# Shaping a minibinder against an alanine N-acetyltransferase

The starting design is a 73-residue minibinder that lays three helices against the [ribosomal protein bS18]-alanine N-acetyltransferase of Zetaproteobacteria.

The target sequence: MGLNYRSGTIDDIEHVFRLSRLVLDEAWSKNVMLQSLQVGYDLYVCYQETMLAGYVLSQDILLETQIMQVCVHQDVRGMGVGKTLMLMLMQDKQDADELMLEVRSSNALAQGFYAHLGFKQAGVRPNYYSKTKTKPREDAVVMVYSPA

The starting binder: MNPYLRREYELRQIAKRLEKELAEELAKGNADSAKTKSLIAQLAIVKDEMLYVKDKFKAFHRNGGGANDSLAQ

A model of the two together, with the target as the first chain:
């Protein structure tokens, strides 16, 4: 019934992998996702009972936090899962100099979501995303947030 | 293991050691010493290499990053 938020572990990887395949054009392999946690990437998860409702995956390079993936299950749209997960990460990383992410230039909804959280466009990486089965090659918008 | 992830881990261990050494020197009041300046320079080099390795990892996995359309709801 309710939404349960916590830090993720390697035990969450099967659920994370399955959700990533549902929502990302070309999900990372399960082994690469597992290895990322083994080498120190951070995972934040939200469950609705046994269903993974969403997750965020990030990596720290010194005082720069790179947000690698943000995924929310379509069945829980409008419930604030993405916002709450991002706020958890932003709280956890309040000592960082900068948080940054890339997002498809065509994904205006995600860009608006990050802007509402206080991220600002800082640049463009031309032709960053390669062609997929469903999408052409396209630019990435780089967005950054500077904690207080 | 993915070679870029392994290299990220190795670089993170080096950075942790250098950060600890720098913190120890600053606690001794050695902010202007040659050793402190060398540690700061070494950390800058490690950061640059970590960013390079991350960009290589991202080049192989770039389509699997970012947010999905469900976030706007």
């Amino acid at each position: 019934m309710g939404l349960n938020y916590r830090s993720g572990t390697i035990d969450d990887i099967e659920h994370v992998f399955r959700l990533s395949r549902l929502v990302l054009d070309e999900a990372w392999s399960k082994n690469v996702m597992l290895q990322s946690l083994q080498v120190g990437y951070d995972l934040y998860v939200c469950y609705q009972e046994t269903m993974l409702a969403g997750y965020v995956l990030s990596q720290d390079i010194l005082l720069e936090t790179q947000i690698m993936q943000v995924c929310v299950h379509q069945d829980v749209r409008g419930m604030g899962v993405g916002k709450t997960l991002m706020l958890m990460l932003m709280q956890d990383k309040q000592d960082a100099d900068e948080l940054m992410l890339e997002v498809r230039s065509s994904n205006a909804l995600a860009q608006g979501f990050y802007a509402h959280l206080g991220f600002k466009q800082a640049g463009v990486r031309p032709n960053y995303y390669s062609k997929t089965k469903t999408k052409p090659r396209e630019d990435a918008v780089v967005m950054v947030y500077s904690p207080a | 293991m993915n070679p870029y992830l392994r290299r990220e881990y190795e670089l993170r261990q080096i950075a942790k050691r250098l950060e600890k050494e720098l913190a120890e020197e600053l606690a001794k009041g050695n902010a202007d010493s040659a050793k402190t300046k060398s540690l700061i320079a070494q950390l800058a080099i490690v950061k640059d290499e970590m960013l390079y390795v991350k960009d290589k990892f991202k080049a192989f996995h770039r389509n699997g990053g970012g947010a999905n359309d469900s976030l706007a709801q």

In the binder's first helix, L5 nestles among target Q35, S36, V39 and Y41. The second helix covers target I61, W28 and V32, and its K58 forms a salt bridge with target E102. The short third helix, at the binder's tail, reaches target V70, V72 and F113.

All structures and outcomes here are computed predictions, not measurements. Each step alters the best design so far, called the parent.

## The long helices

Binder L5 sits in its cluster around target V39, while binder F57 lies against target W28, V32 and M68. Is binding preserved, improved or reduced following L5R+F57I?

Predicted binding is greatly reduced, and no reliable pose emerges. A charge in a largely nonpolar spot could be responsible, as could the loss of an aromatic ring.

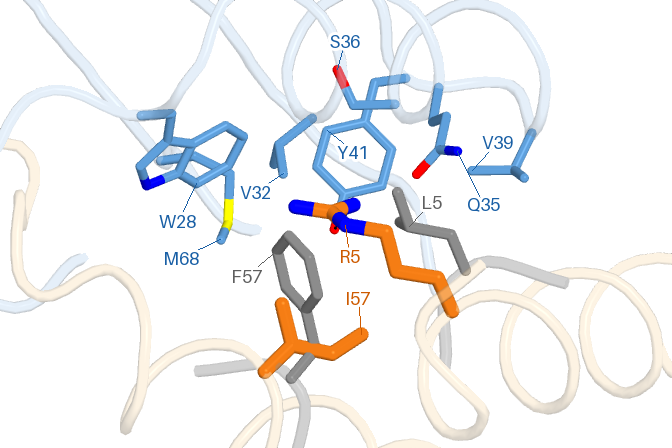
L5R+F57I near target W28, V32, V39 and Y41, with old side chains in gray, new ones in orange and target residues in blue. Here and below, any dashes link polar atoms that lie close in one sampled model; a bond that most other predictions lack is treated as absent in the text.

Binder R12 hydrogen-bonds to the backbone of target V39 and D60, and binder L51 rests on target I61. How does R12A+L51Y change binding?

It leaves predicted binding about as is. The alanine makes no lasting contact, while the tyrosine keeps I61 and adds a hydrogen bond to target E64. Loss and gain may cancel.

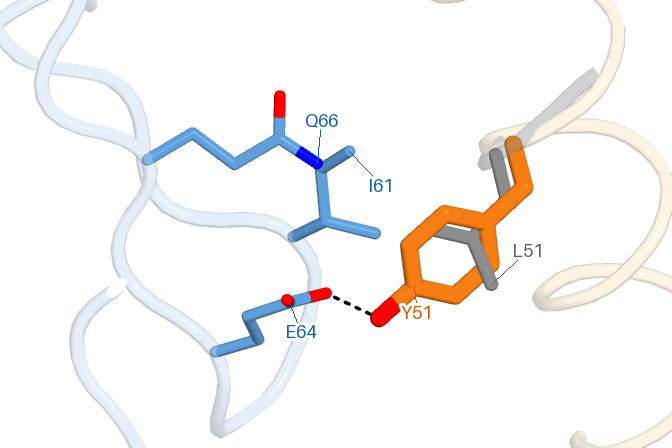
L51Y beside target I61, E64 and Q66.

## The third helix and the chain ends

Binder N2 bonds through its backbone to target Q35. Binder N68 touches target V23 and pairs backbones with target V70. Can N2S+N68D be regarded as beneficial?

No, it is predicted to be detrimental. The serine keeps the Q35 bond, but the aspartate moves to salt bridges with target R104 and K135, and binder H61 and S70 each lose a hydrogen bond. The new attraction may draw the tail into a poorer position.

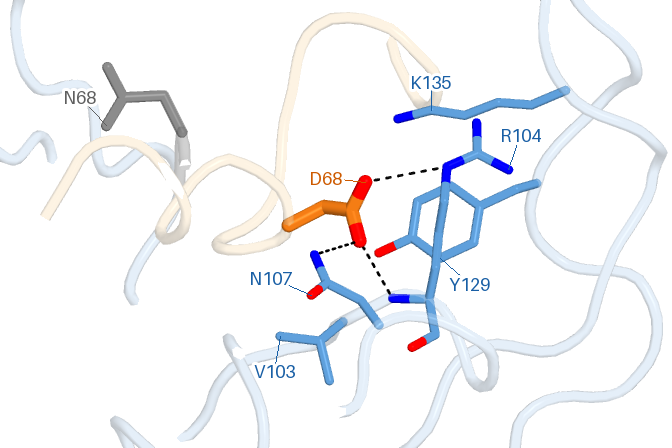
N68D near target R104, N107 and K135, with the old binder laid onto the new pose.

Binder L71 leans on target V70, V72 and F113. Is L71M tolerated without loss of affinity?

Yes, with predicted affinity essentially unchanged. Methionine also reaches target A110 and Y114, but binder S70 loses its hydrogen bond, possibly offsetting the wider contact.

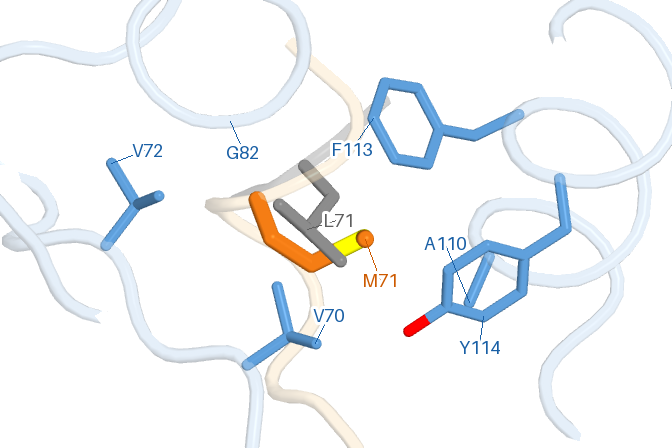
L71M among target V70, V72, A110, F113 and Y114.

N68S+L71A shrinks both the asparagine beside target V23 and the leucine beside target F113. Were the binder to carry it, how would it fare?

It is predicted to be on par with the parent. The serine only grazes the target, and the alanine settles against target L109 and A110. Neither original side chain seems essential.

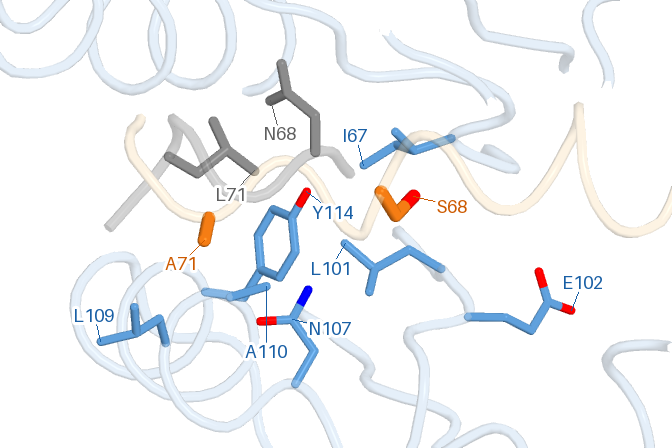
N68S+L71A near target L109, A110 and Y114, with the old binder laid onto the new pose.

Binder D69 just brushes target N107. Does D69E help or harm binding?

Neither, really, in the prediction. The longer glutamate lies against N107 and forms a salt bridge with target K135, while binder H61 loses its backbone bond to target W28. Surface salt bridges often earn little because water competes for the charges, which may apply here.

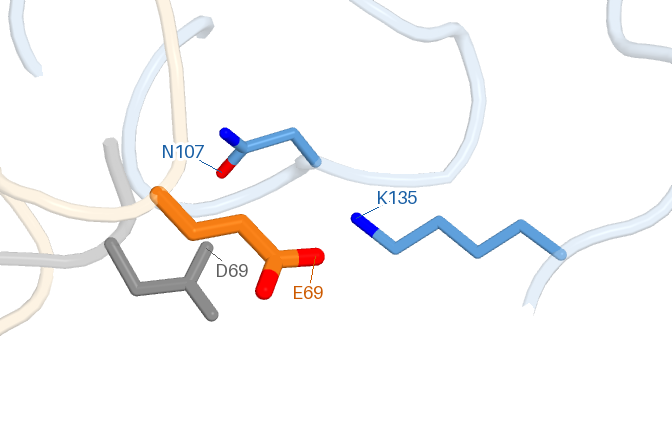
D69E beside target N107 and K135.

Binder F57 covers target W28, V32 and M68, and binder S70 hydrogen-bonds to the backbone of target V72. Does F57H+S70W preserve, improve or reduce binding?

It sharply reduces predicted binding, leaving no trustworthy pose. Both steps replacing F57 end this way, suggesting that its large nonpolar ring matters. Each includes another change, however, and the bulky tryptophan could also be at fault.

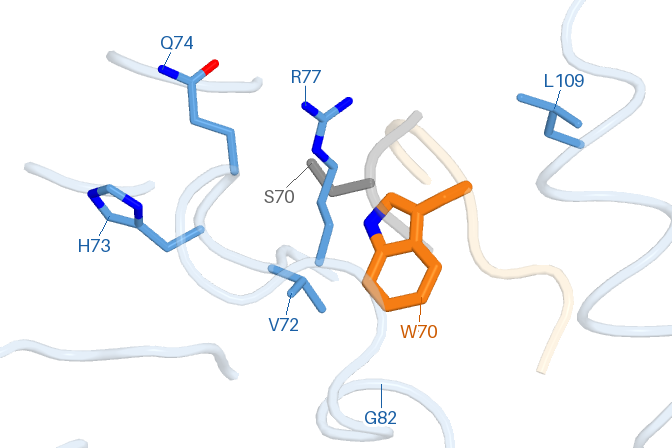
S70W near target V72, H73 and R77, with the variant laid onto the parent's pose.

Binder S70 and L71 both contact target V72. What does S70V+L71A do to binding?

Predicted binding stays about the same. The valine meets target V70, A110, F113 and Y114, while the alanine moves to target R77. The tail appears to rearrange so that one hydrophobic residue stands in for another.

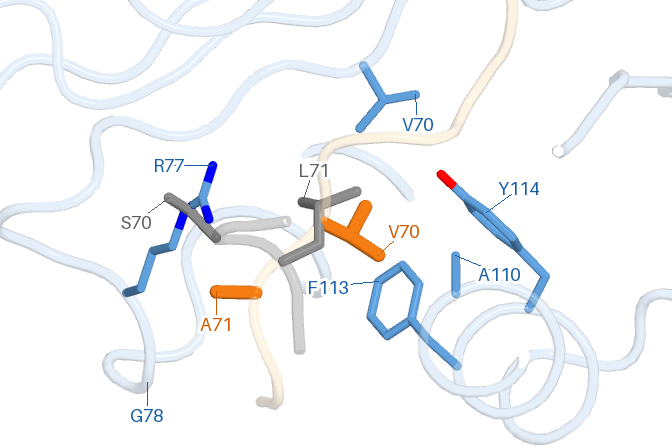
S70V+L71A near target V70, R77 and F113, with the old binder laid onto the new pose.

Binder Y9 rests on target V39, and binder Q73 shares a backbone hydrogen bond with target G78. Is Y9W+Q73R beneficial?

No, it is computed to be inconsequential. Tryptophan keeps the V39 contact, and arginine only skims G78. Either ring seems to serve at position 9, and the terminal bond probably contributes little.

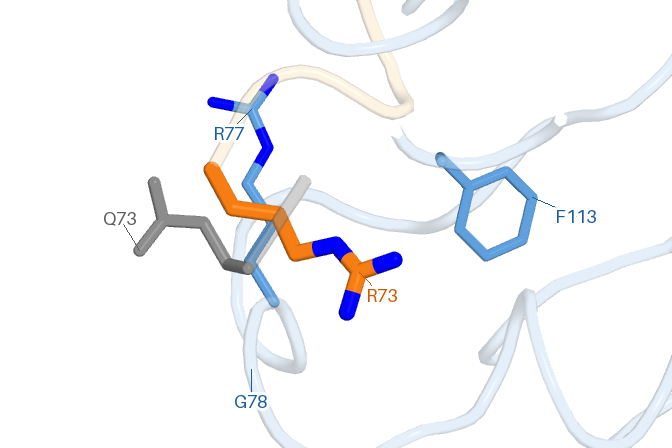
Q73R beside target R77, G78 and F113.

## Around the target's strands

Binder L51 contacts target I61, and binder L71 lies by target V70, V72 and F113. Is L51E+L71V tolerated without loss of affinity?

No, predicted affinity is lost. The valine retains the leucine's partners, but the glutamate gives up I61 and sits near the negative target E64. Since tyrosine at 51 and other residues at 71 appear in neutral steps, lost packing and repulsion at 51 are the likelier causes.

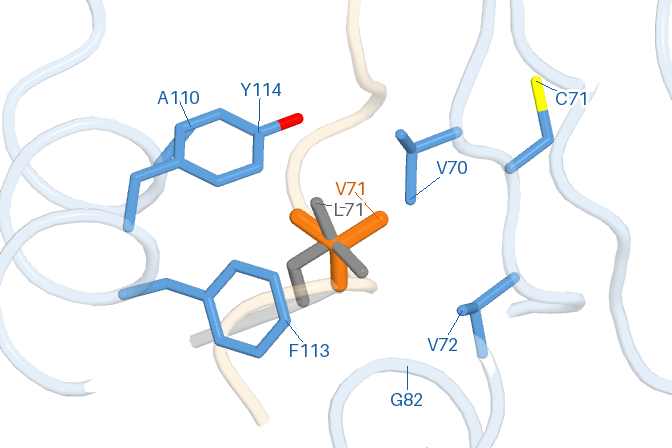
L71V among target V70, C71, V72 and F113.

Binder E8 hydrogen-bonds to target Y41 and Q59, while binder N68 contacts target V23 and V70. How would a binder carrying E8Q+N68K fare?

It is predicted to do better, and it becomes the parent. Glutamine keeps both hydrogen bonds without the charge, and lysine now pairs backbones with V23. Binder K54 also gains a salt bridge to target E102, though it nears target R125. A more positive binder may suit this site's acidic residues, but neither change can be credited alone.

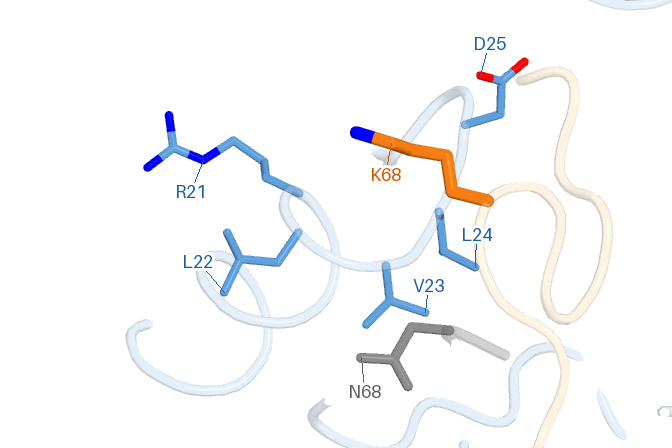
N68K near target V23, L24 and D25, with the old binder laid onto the new pose.

Binder K54 now touches target I61 and M68, hydrogen-bonds to target Q66, and pairs with E102 close to the positive R125. Does K54A help or harm?

It helps predicted binding and is carried forward. Alanine makes only glancing contact with target Q59, I61 and Q66, but binder F57 gains target Y41 and regains M68, which it lost in the previous step. The lysine's bonds may not have repaid its crowding and the cost of shedding water, so trimming it could let the helix seat better.

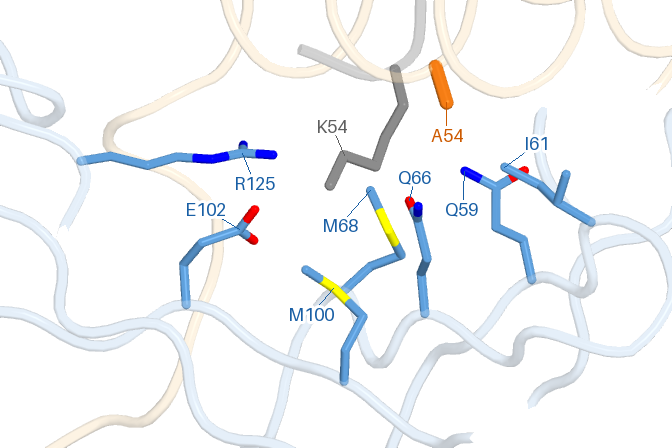
K54A among target I61, Q66, M68, E102 and R125.

## The surface around target W28 and Y41

Binder L5 still fits among target Q35, S36, V39 and Y41, while binder D69 lightly brushes target R77 and L109. Is binding preserved, improved or reduced after L5A+D69E?

It is greatly reduced in the prediction. Alanine scarcely reaches Q35 and V39, glutamate lands near the negative target D25, and binder R62 loses target Y128. D69E alone is neutral on the starting design, so the missing leucine is the stronger suspect, although the glutamate's surroundings now differ.

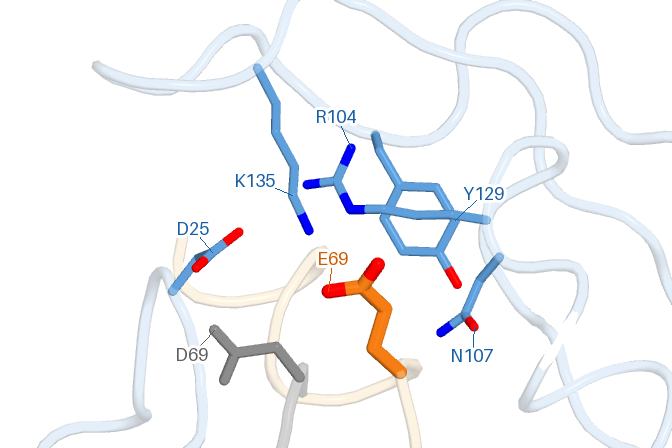
D69E near target D25, R104 and K135, with the old binder laid onto the new pose.

Binder Q8 hydrogen-bonds to target Y41, and binder H61 lies against target W28 and V32. How does Q8T+H61L change binding?

It boosts predicted binding, and both changes join the parent. The pose shifts: threonine only grazes target V39 and Q59, and leucine rests on W28. Binder R62 and N63 gain hydrogen bonds to target Y128 and S130, while links to target E26 and R125 from binder N63 and D55 disappear. Leucine may suit the nonpolar face of W28, or the smaller threonine may permit the shift.

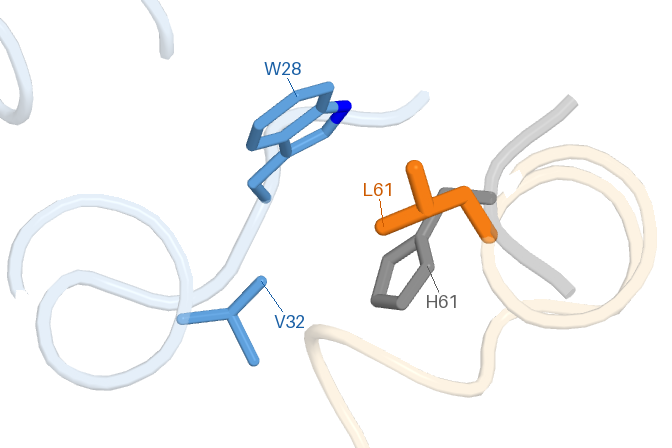
H61L beside target W28 and V32.

## The tail beside the target's loop

Binder K56 has no stable partner on the target, and binder S70 now skims target S29. Can K56E+S70Q be counted as beneficial?

No, its predicted effect is negligible. Glutamine adds a hydrogen bond to the backbone of target D25, while glutamate stays unengaged. A bond from such a movable tail may be worth little.

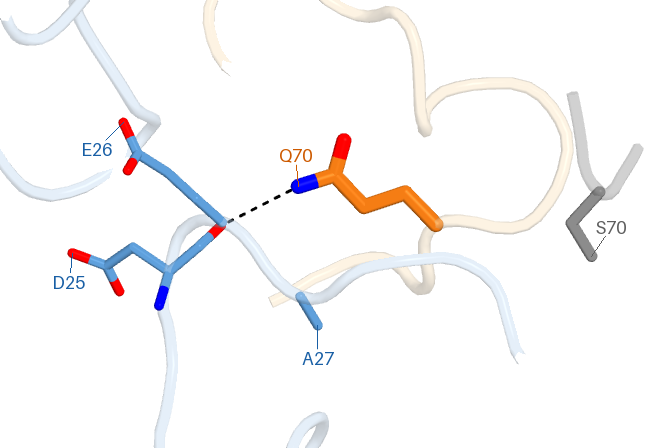
S70Q near target D25, E26 and A27, with the old binder laid onto the new pose.

Binder A67 faintly contacts target A27 and S29, and binder K56 remains free. Is K56Q+A67S tolerated without loss of affinity?

Yes, expected affinity is about the same. Serine keeps the same faint contacts and glutamine finds no steady partner, suggesting that both positions are peripheral.

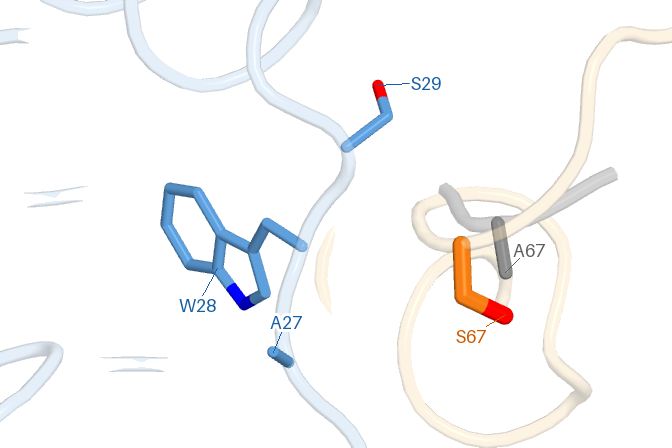
A67S beside target A27, W28 and S29.

## The whole interface

The best design carries E8T+K54A+H61L+N68K relative to the start. It is predicted to bind far better than the starting design, with a confidently modelled interface.

Its sequence: MNPYLRRTYELRQIAKRLEKELAEELAKGNADSAKTKSLIAQLAIVKDEMLYVADKFKAFLRNGGGAKDSLAQ

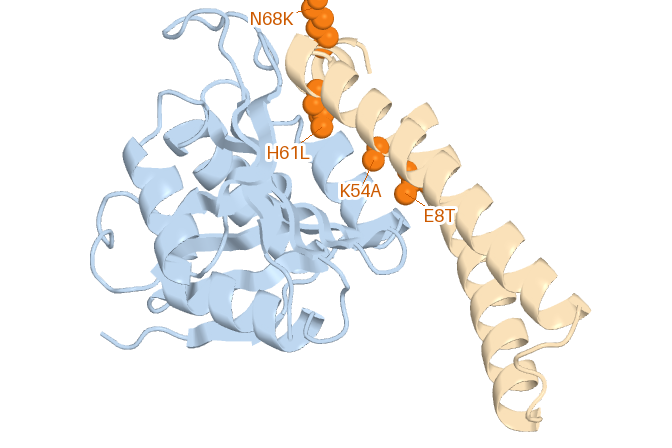
The final complex, with the target in pale blue, the binder in pale orange and side chains that differ from the start as orange spheres.

The predictions favor a binder whose long helices carry the interface through nonpolar side chains: L5 against target V39 and Y41, M50 and L51 on target I61, and F57 and L61 on target W28. Polar contacts surround these, from binder R12 to the target backbone, K58 to target Q66 and E102, and R62 and N63 to the target's Y128–S130 loop.

Alanine is favored over lysine at binder position 54, the only gain traced to a single change. An uncharged residue at 8, leucine at 61 and lysine at 68 are favored only as parts of pairs. The tail accepts many substitutions and keeps little contact in the final model, so extra bonds there promise little.

The predictions argue against shrinking or charging binder L5, replacing F57, or placing an acid at 51 or 68, though each warning rests on paired changes.